# Mutations in an antibody Fv against an acyl-CoA thioesterase

The target was an acyl-CoA thioesterase from an Acidimicrobiia bacterium, possibly a single domain of the protein. The site lay mainly on its β-strands, which carry both acidic and basic side chains, and extended to nearby loops and a C-terminal helix.

Target sequence: MTNTAPPDPHRTEIKVRFYELDPYDHLNHTIYVAYFETARIEFLESVGFGLGRLNEMGFRIVVSQIEVDFMAPVIHGDRVVVETAVVENRRASSRWHQRMYRDGEMVAELRLRAAITDVAGKPARFPEELRIALES

Starting Fv, heavy and light variable domains: VH: EVQLVESGAEVKKPGSSVKVSCKASGGTLSIYGVTWVRQAPGQGLEWVGGFFPVYGGPNYAQKFQGRVTITADESTSTAYMELTSLTSEDTAVYYCAREYRRSLYALDPWGQGTLVTVSS VL: DIQLTQSPSSLSASVGDRVTITCQASQDIRRHLNWYQQKPGKAPNLLIYDASTLHTGVPSRFRGSGSGTDFTFTISSLQPEDIATYYCQQDRNIPWTFGQGTRLEIK

Folding the sequences together gives this model.
């Protein structure tokens, strides 16, 4: 049975590459974090606010807090799906929740708080267009 | 913004089948993550099954395995739940619901529910 | 399967009272808990997700808290329109499961 899904901005598939493994042939823990970041960047691009556009608008997104749980090892050849949700938007911060699955098994989970600054690094508010995009 | 509209109430005989539809409307629609939950008269909520791409497609609660089929038609934005070999214990309101974009597995919105009555 | 047990199964309270409902999971579900309100004859409505995050448009008198196995749902000042049955639901593992419900009545 199939019900093929259209492109879904909340889900990013990544194939694990052998040079991303640690000496025990498991995905390096820092690369889990990089995969989560890749998924957030792809989500932002899919809703029209990729990092290039945000930079042109004079904004930078910064991570102020990150919490990661590692639940199972991942090896070369695995395909993982990273699910991304923006669970809360405030005027100057947002909370994100991400889950990483291999074949339906959750192998890692991430929660983070992001803030936005101007190019000088001063706190700013999320542009209204971006807030709408993240909430719709 | 998105609304889920289910098919009308049905009265069925034991041993027969029912197919409930759930049509999504309002804006651009995906039936991705549509979930089915039932509620017998005077009882609580019970998960029947749903579409969960990270689990390889439709998944069903154990008690419905072999009797339920959940399908979808993206061209019409309609999901379906078919339950076979009905008994009087299957009398319930059947709800469809969608995953909420901010949680992905919390359910919002819900359909209005479809009453299925199995008279024995 | 992860079982959720709500307490109490029913309660009566007066307008203006603080109402507390608990939900206990049979295993650690971290923050993967949602709360729903179901008014008589209607479909459930999402109130709270991710244990404590208030759904858009839900009045601030509703609050959720907890993690792991013990969760609490609170109405800070009960209103007449809050007559409903309240359900917790876990989305940590399939099958998704619901608590048995807590029926709330106004005295």
């Amino acid at each position: 049975m199939t019900n093929t899904a259209p492109p879904d901005p909340h889900r990013t598939e990544i194939k694990v590459r052998f040079y991303e493994l640690d000496p025990y042939d498991h995905l390096n823990h820092t690369i889990y974090v990089a995969y989560f970041e890749t998924a957030r960047i792809e989500f932002l691009e899919s809703v029209g606010f990729g990092l290039g556009r945000l930079n042109e608008m004079g904004f930078r997104i910064v991570v102020s807090q990150i919490e990661v749980d590692f639940m199972a090892p991942v090896i070369h050849g695995d395909r993982v799906v990273v699910e991304t949700a923006v669970v809360e938007n405030r005027r100057a911060s947002s909370r994100w929740h991400q889950r990483m699955y291999r074949d339906g098994e959750m192998v890692a989970e991430l929660r983070l708080r992001a803030a936005i600054t101007d190019v000088a690094g001063k706190p700013a508010r999320f542009p209204e267009e971006l807030r709408i995009a993240l909430e719709s | 913004e998105v609304q889920l509209v289910e098919s009308g109430a049905e009265v069925k005989k034991p041993g027969s089948s029912v197919k409930v539809s759930c049509k999504a409307s309002g804006g651009t629609l995906s039936i991705y993550g549509v979930t089915w939950v039932r509620q017998a008269p005077g009882q609580g909520l019970e998960w029947v099954g749903g579409f969960f791409p990270v689990y390889g497609g439709p998944n069903y609660a154990q008690k419905f395995q072999g009797r339920v089929t959940i399908t979808a038609d993206e061209s019409t934005s309609t999901a379906y739940m078919e339950l076979t070999s009905l008994t009087s214990e299957d009398t319930a309101v059947y709800y469809c619901a969608r995953e909420y974009r901010r949680s992905l597995y919390a359910l919002d919105p819900w359909g209005q529910g479809t009453l299925v009555t199995v008279s024995s | 399967d992860i079982q959720l047990t709500q307490s109490p199964s029913s309660l009566s309270a007066s307008v203006g009272d603080r109402v507390t409902i608990t939900c206990q999971a049979s295993q650690d579900i971290r923050r993967h808990l949602n709360w729903y309100q179901q008014k008589p004859g209607k479909a459930p409505n999402l109130l709270i997700y991710d244990a404590s995050t208030l759904h858009t448009g839900v009045p601030s008198r509703f609050r959720g808290s907890g993690s792991g196995t013990d969760f609490t749902f609170t109405i800070s000042s009960l209103q007449p329109e809050d007559i409903a049955t309240y359900y917790c639901q876990q989305d940590r593992n399939i099958p998704w499961t619901f608590g048995q419900g807590t029926r709330l009545e106004i005295k």

All structures and outcomes came from computational prediction, and none from an assay. Numbering is sequential along each chain rather than by an antibody scheme. Binder residues are marked heavy or light, and all others belong to the target. Each mutant was made from, and compared with, the best design so far.

## Light D91H

Light Asp91, in CDR-L3, only grazed Arg99. D91H was predicted to impair binding severely. The mutant could not be placed reliably on the target, perhaps because an acid near Arg99 mattered more than the faint contact suggested.

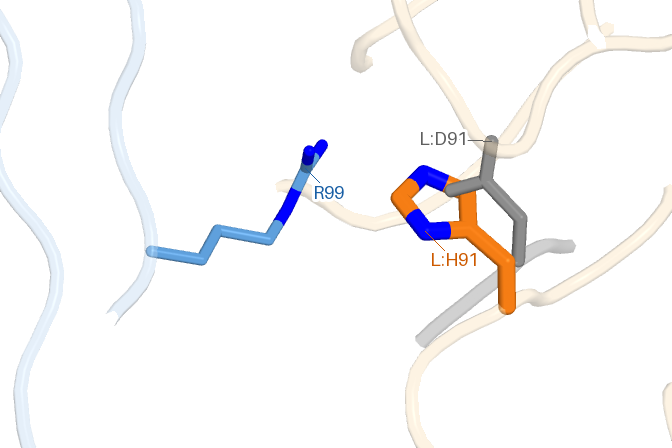
Light D91H beside Arg99, with the old side chain gray, the new one orange and target residues blue. Here and below, any dashes link polar atoms that lie close in one sampled model; the description keeps to bonds found in a majority of the models.

## Heavy Y32N

Heavy Tyr32, in CDR-H1, rested against Ala5. Predicted engagement by the Y32N mutant intensified, and the mutation was kept. The asparagine made no lasting target contact, but heavy Val54 reached Val81, heavy Arg101 reached His10 and heavy Leu104 reached Arg99, while light Arg31 lost its salt bridge to Glu67. Removing the ring may have let neighboring loops settle closer.

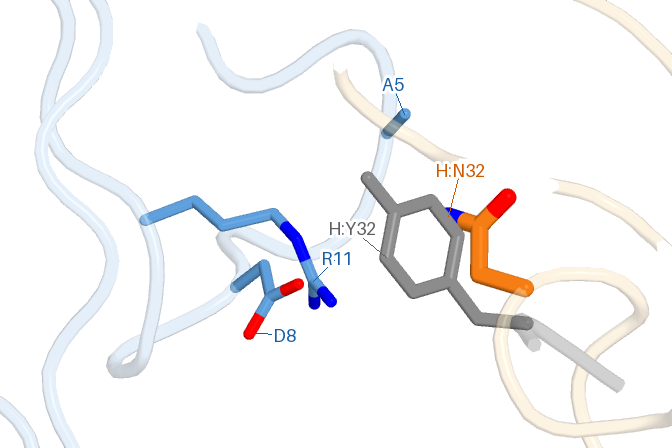
Heavy Y32N with Ala5, Asp8 and Arg11.

## Heavy R102A

Heavy Arg102, in CDR-H3, formed a salt bridge with Glu135 and a hydrogen bond to the Val87 backbone. The R102A mutant fell far below the best design so far in predicted binding. No dependable complex emerged, probably because a methyl group could not link the strand and the helix as arginine had.

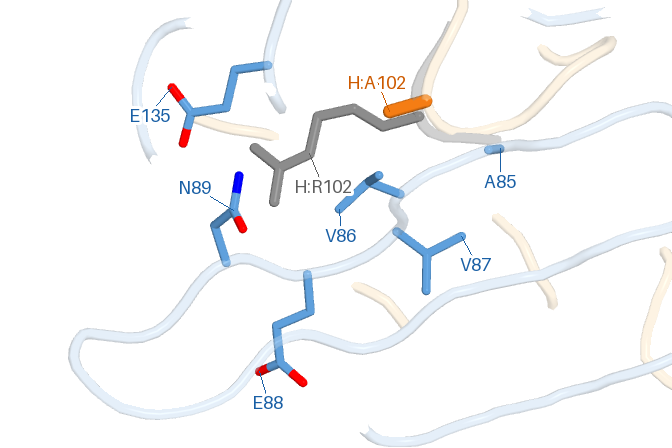
Heavy R102A with Val87, Glu135 and neighboring target residues.

## Light D91Y

Light Asp91 now held Arg99 through a salt bridge and a hydrogen bond from its own backbone. With D91Y, the computed verdict was a large impairment, and the binding arrangement became uncertain. Both histidine and tyrosine had replaced a small acid with a ring, so lost charge, added bulk or both could have been responsible.

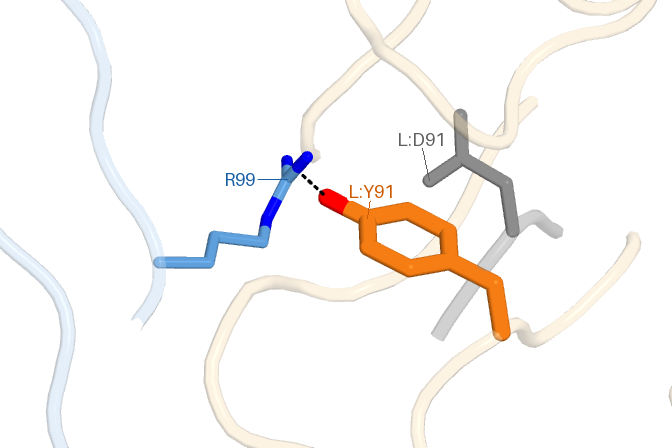
Light D91Y beside Arg99.

## Heavy V54Q

Heavy Val54, in CDR-H2, sat against Val81, Glu83 and Tyr101. The modelled outcome of V54Q was a large loss of engagement. Glutamine touched only Gly104. Elsewhere, the salt bridges from heavy Arg102 to Glu135 and from light Arg30 to Glu109 disappeared, as did the packing of light His32 against Glu109. A longer, polar side chain probably fitted this partly hydrophobic patch poorly.

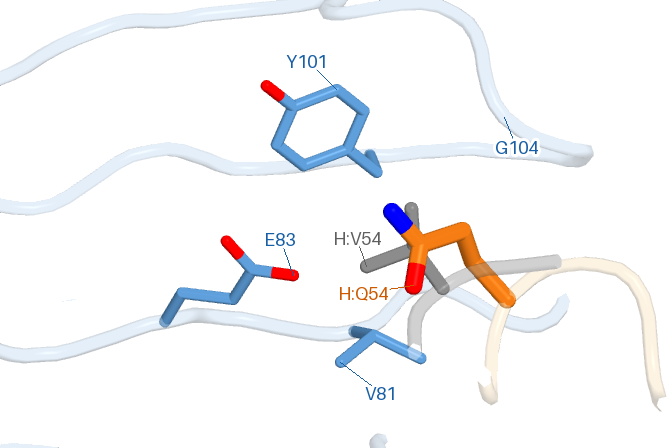
Heavy V54Q with Val81, Glu83, Tyr101 and Gly104.

## Light D50H

Light Asp50, in CDR-L2, formed a salt bridge with Arg111. The predicted effect of D50H on binding was strongly detrimental. The mutant had no well-defined placement, plausibly because a largely neutral histidine could not balance Arg111, which also lay close to the like-charged light Arg31.

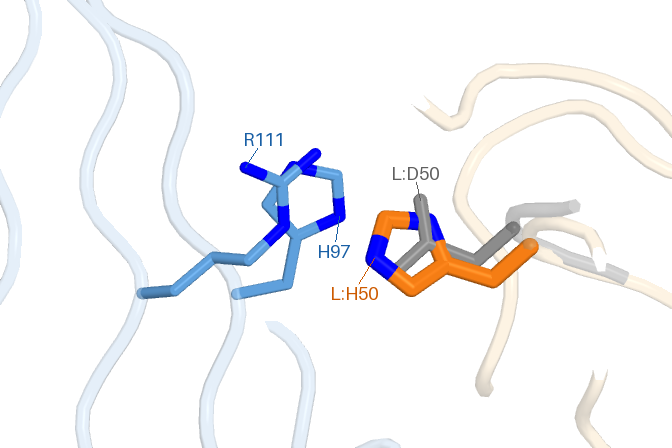
Light D50H with His97 and Arg111.

## Heavy R102F

R102F put an aromatic ring in place of heavy Arg102, the partner of Glu135 and the Val87 backbone. It was predicted to impair binding. The Fv shifted and the phenylalanine met His10. Heavy Arg101 moved from His10 to Val87, heavy Ser103 reached Glu83 and the His97 backbone, and heavy Leu104 left Glu83 and Ala85. The loss was smaller than with alanine, suggesting that bulk offered a partial substitute for arginine's polar contacts.

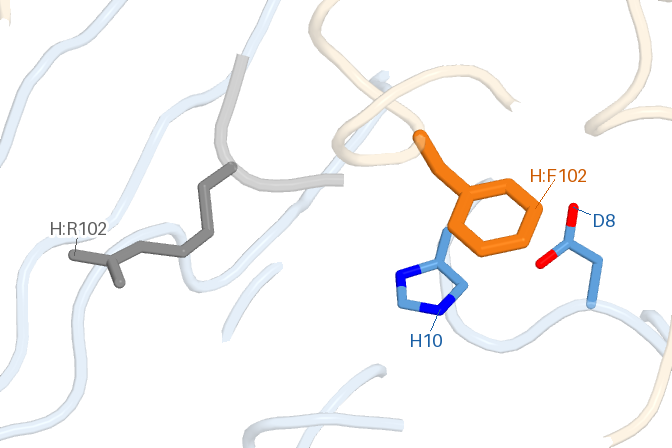
Heavy R102F with Asp8 and His10, the earlier binder overlaid on the new pose.

## Heavy R101A

Heavy Arg101, in CDR-H3, formed a salt bridge with Asp8 and lay against His10 and Ser136. Modelled engagement by the R101A mutant waned. Alanine merely brushed Ala85, so the loss probably reflected the missing reach and charge. The penalty was milder than for alanine at heavy position 102.

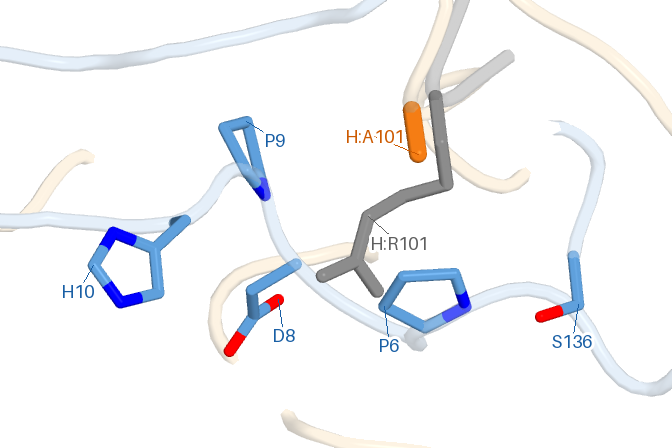
Heavy R101A with Asp8, His10, Ser136 and neighboring target residues.

## Heavy L104Q

Heavy Leu104, in CDR-H3, nestled among Glu83, Ala85 and Arg99. The L104Q mutant was predicted to underperform the best design so far by a wide margin, and its position on the target was unresolved. Leucine probably covered Ala85 and the aliphatic stems of the charged residues, a surface less suited to a polar amide.

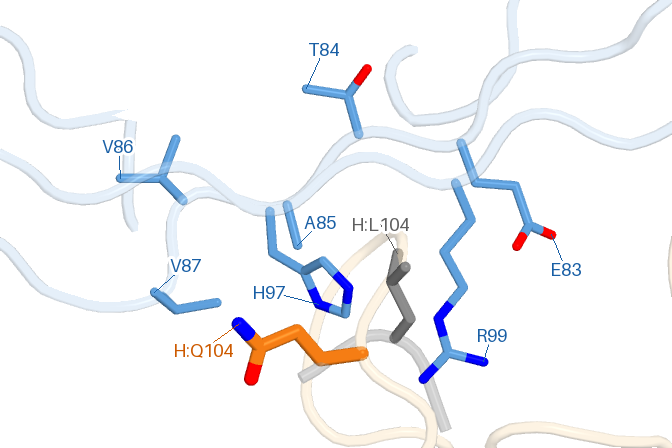
Heavy L104Q, overlaid on the earlier design's pose, with Glu83, Ala85, Arg99 and neighboring target residues.

## Light H32N

Light His32, in CDR-L1, contacted Arg99, Met106 and Glu109, hydrogen-bonding to the last. With H32N, the predicted verdict was an improvement, and the mutation was carried forward. Asparagine retained only the hydrogen bond. Light Arg92 replaced light Arg30 as the salt-bridge partner of Glu109, light Arg30 also left Met71, and heavy Leu104 gained Thr84 and His97. The smaller side chain may have made room for this rearrangement.

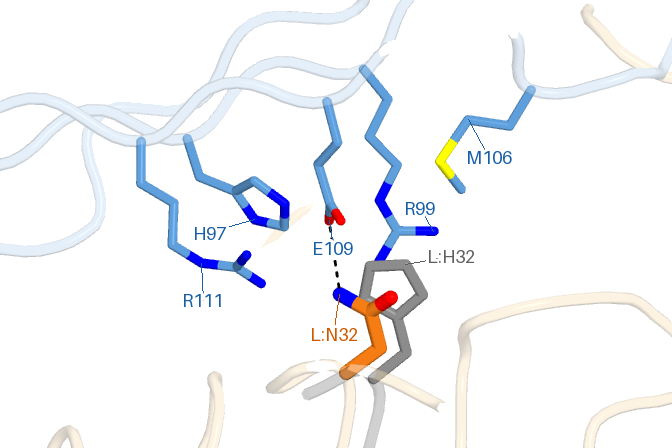
Light H32N with His97, Arg99, Met106, Glu109 and Arg111.

## Light T53I

Light Thr53, in CDR-L2, hydrogen-bonded to Arg95. The computed outcome of T53I was improved engagement, and this mutant became the best design so far. Isoleucine gave up the hydrogen bond and lay against Val87 and Arg95. Nonpolar contact with the valine and the arginine's stem apparently outweighed the lost polar interaction.

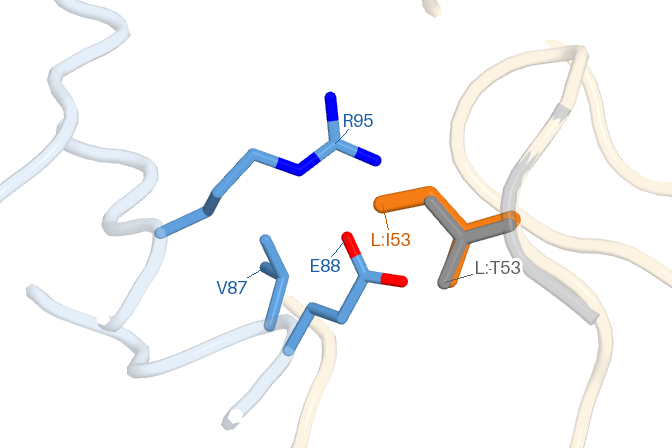
Light T53I with Val87, Glu88 and Arg95.

## Light N32H

N32H restored histidine in place of light Asn32, which hydrogen-bonded to Glu109. Its predicted effect on binding was detrimental. Histidine kept that bond and regained Arg99 and Met106, while light Arg30 contacted Asp69, Met71 and Glu109. However, light Arg92 lost its salt bridge to Glu109, and heavy Leu104 left Gln98. Asparagine was thus favored with either residue at light position 53, possibly because it admitted light Arg92.

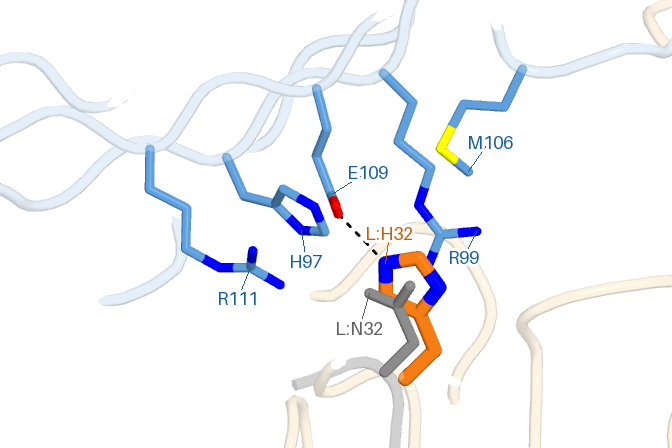
Light N32H with His97, Arg99, Met106, Glu109 and Arg111.

## Light D50Y

D50Y exchanged light Asp50, still paired with Arg111, for tyrosine. It was predicted to weaken binding greatly. The ring lay against His97, while heavy Leu104 lost Thr84, His97 and Gln98 and met His10. Heavy Arg101 paired with Asp8 but approached the like-charged Arg11. As with histidine, the missing acid was a likely cause, although ring bulk may have contributed.

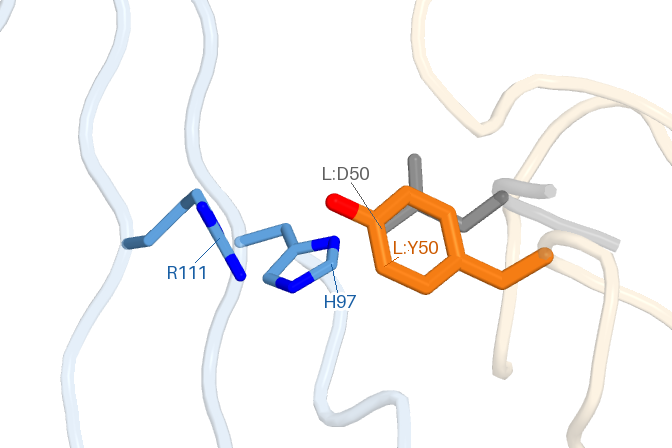
Light D50Y with His97 and Arg111.

## Heavy S30G

Heavy Ser30, in CDR-H1, had no persistent target contact. Predicted engagement by the S30G mutant declined. Glycine likewise made none, and heavy Tyr55 lost Tyr101, whereas heavy Ile31 gained Asp8, heavy Asn32 gained Arg11 and light Arg30 gained Asp69. These contacts did not clearly explain the loss; greater loop flexibility was one possibility.

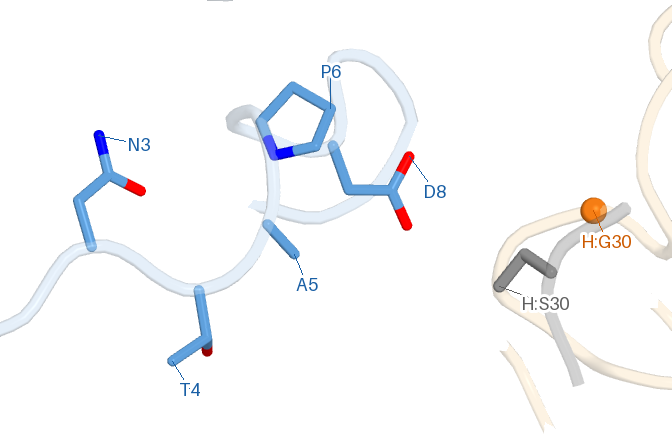
Heavy S30G with Asn3, Thr4, Ala5, Pro6 and Asp8.

## Heavy V54A

Heavy Val54 contacted Val81, Glu83 and Tyr101, and its backbone hydrogen-bonded to that of Gly104. The V54A mutant roughly matched the best design so far in predicted binding, and valine was retained. Alanine kept the Tyr101 contact and the backbone bond, both of which glutamine had lacked. These therefore appeared to matter more than reaching Val81 and Glu83.

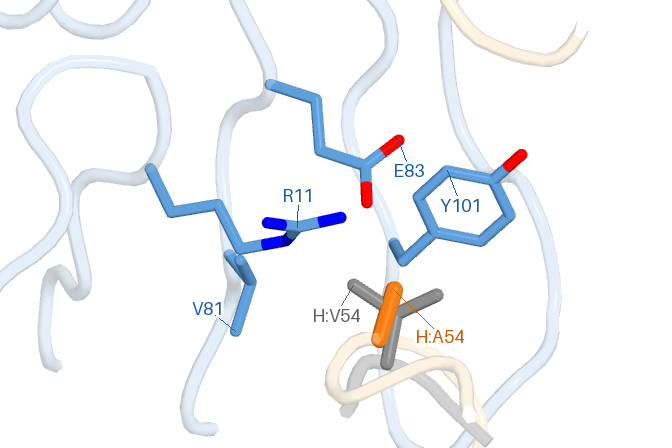
Heavy V54A with Arg11, Val81, Glu83 and Tyr101.

## The resulting design

The best design overall combined heavy Y32N with light H32N/T53I. It was predicted to bind far better than the starting Fv, with a confidently modelled interface.

Final sequence: VH: EVQLVESGAEVKKPGSSVKVSCKASGGTLSINGVTWVRQAPGQGLEWVGGFFPVYGGPNYAQKFQGRVTITADESTSTAYMELTSLTSEDTAVYYCAREYRRSLYALDPWGQGTLVTVSS VL: DIQLTQSPSSLSASVGDRVTITCQASQDIRRNLNWYQQKPGKAPNLLIYDASILHTGVPSRFRGSGSGTDFTFTISSLQPEDIATYYCQQDRNIPWTFGQGTRLEIK

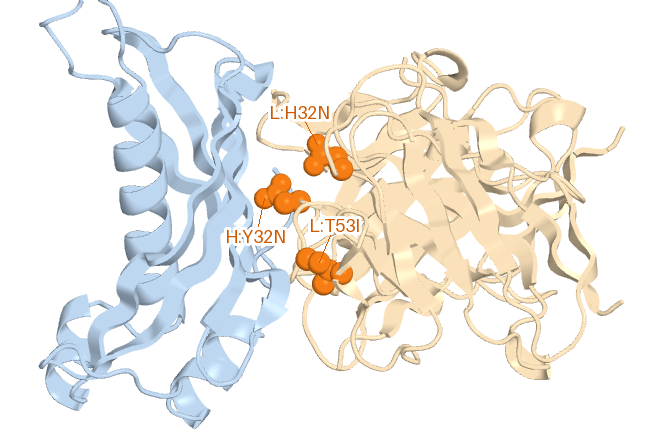
The final complex, with the target pale blue, the binder pale orange and side chains that differ from the start as orange spheres.

## What the target wants from a binder

The predictions favored a nonpolar center flanked by complementary charges. Heavy Leu104 covered the strands at Glu83–Ala85 and His97–Arg99, beside the untested heavy Tyr105, which hydrogen-bonded to Glu83. Aspartates at light positions 50 and 91 paired with Arg111 and Arg99. Arginine was preferred at heavy position 102, near Glu135, and at heavy position 101, although neither retained a salt bridge in the final model.

Around this core, the predictions favored a small nonpolar residue at heavy position 54 against Tyr101, and isoleucine at light position 53 against Val87 and Arg95. Asparagine was preferred to the original ring at position 32 of each chain, with the light-chain residue bonding to Glu109 alongside light Arg92.

The models disfavored rings in place of either aspartate, glutamine at heavy positions 54 and 104, removal of either CDR-H3 arginine tested, and glycine at heavy position 30.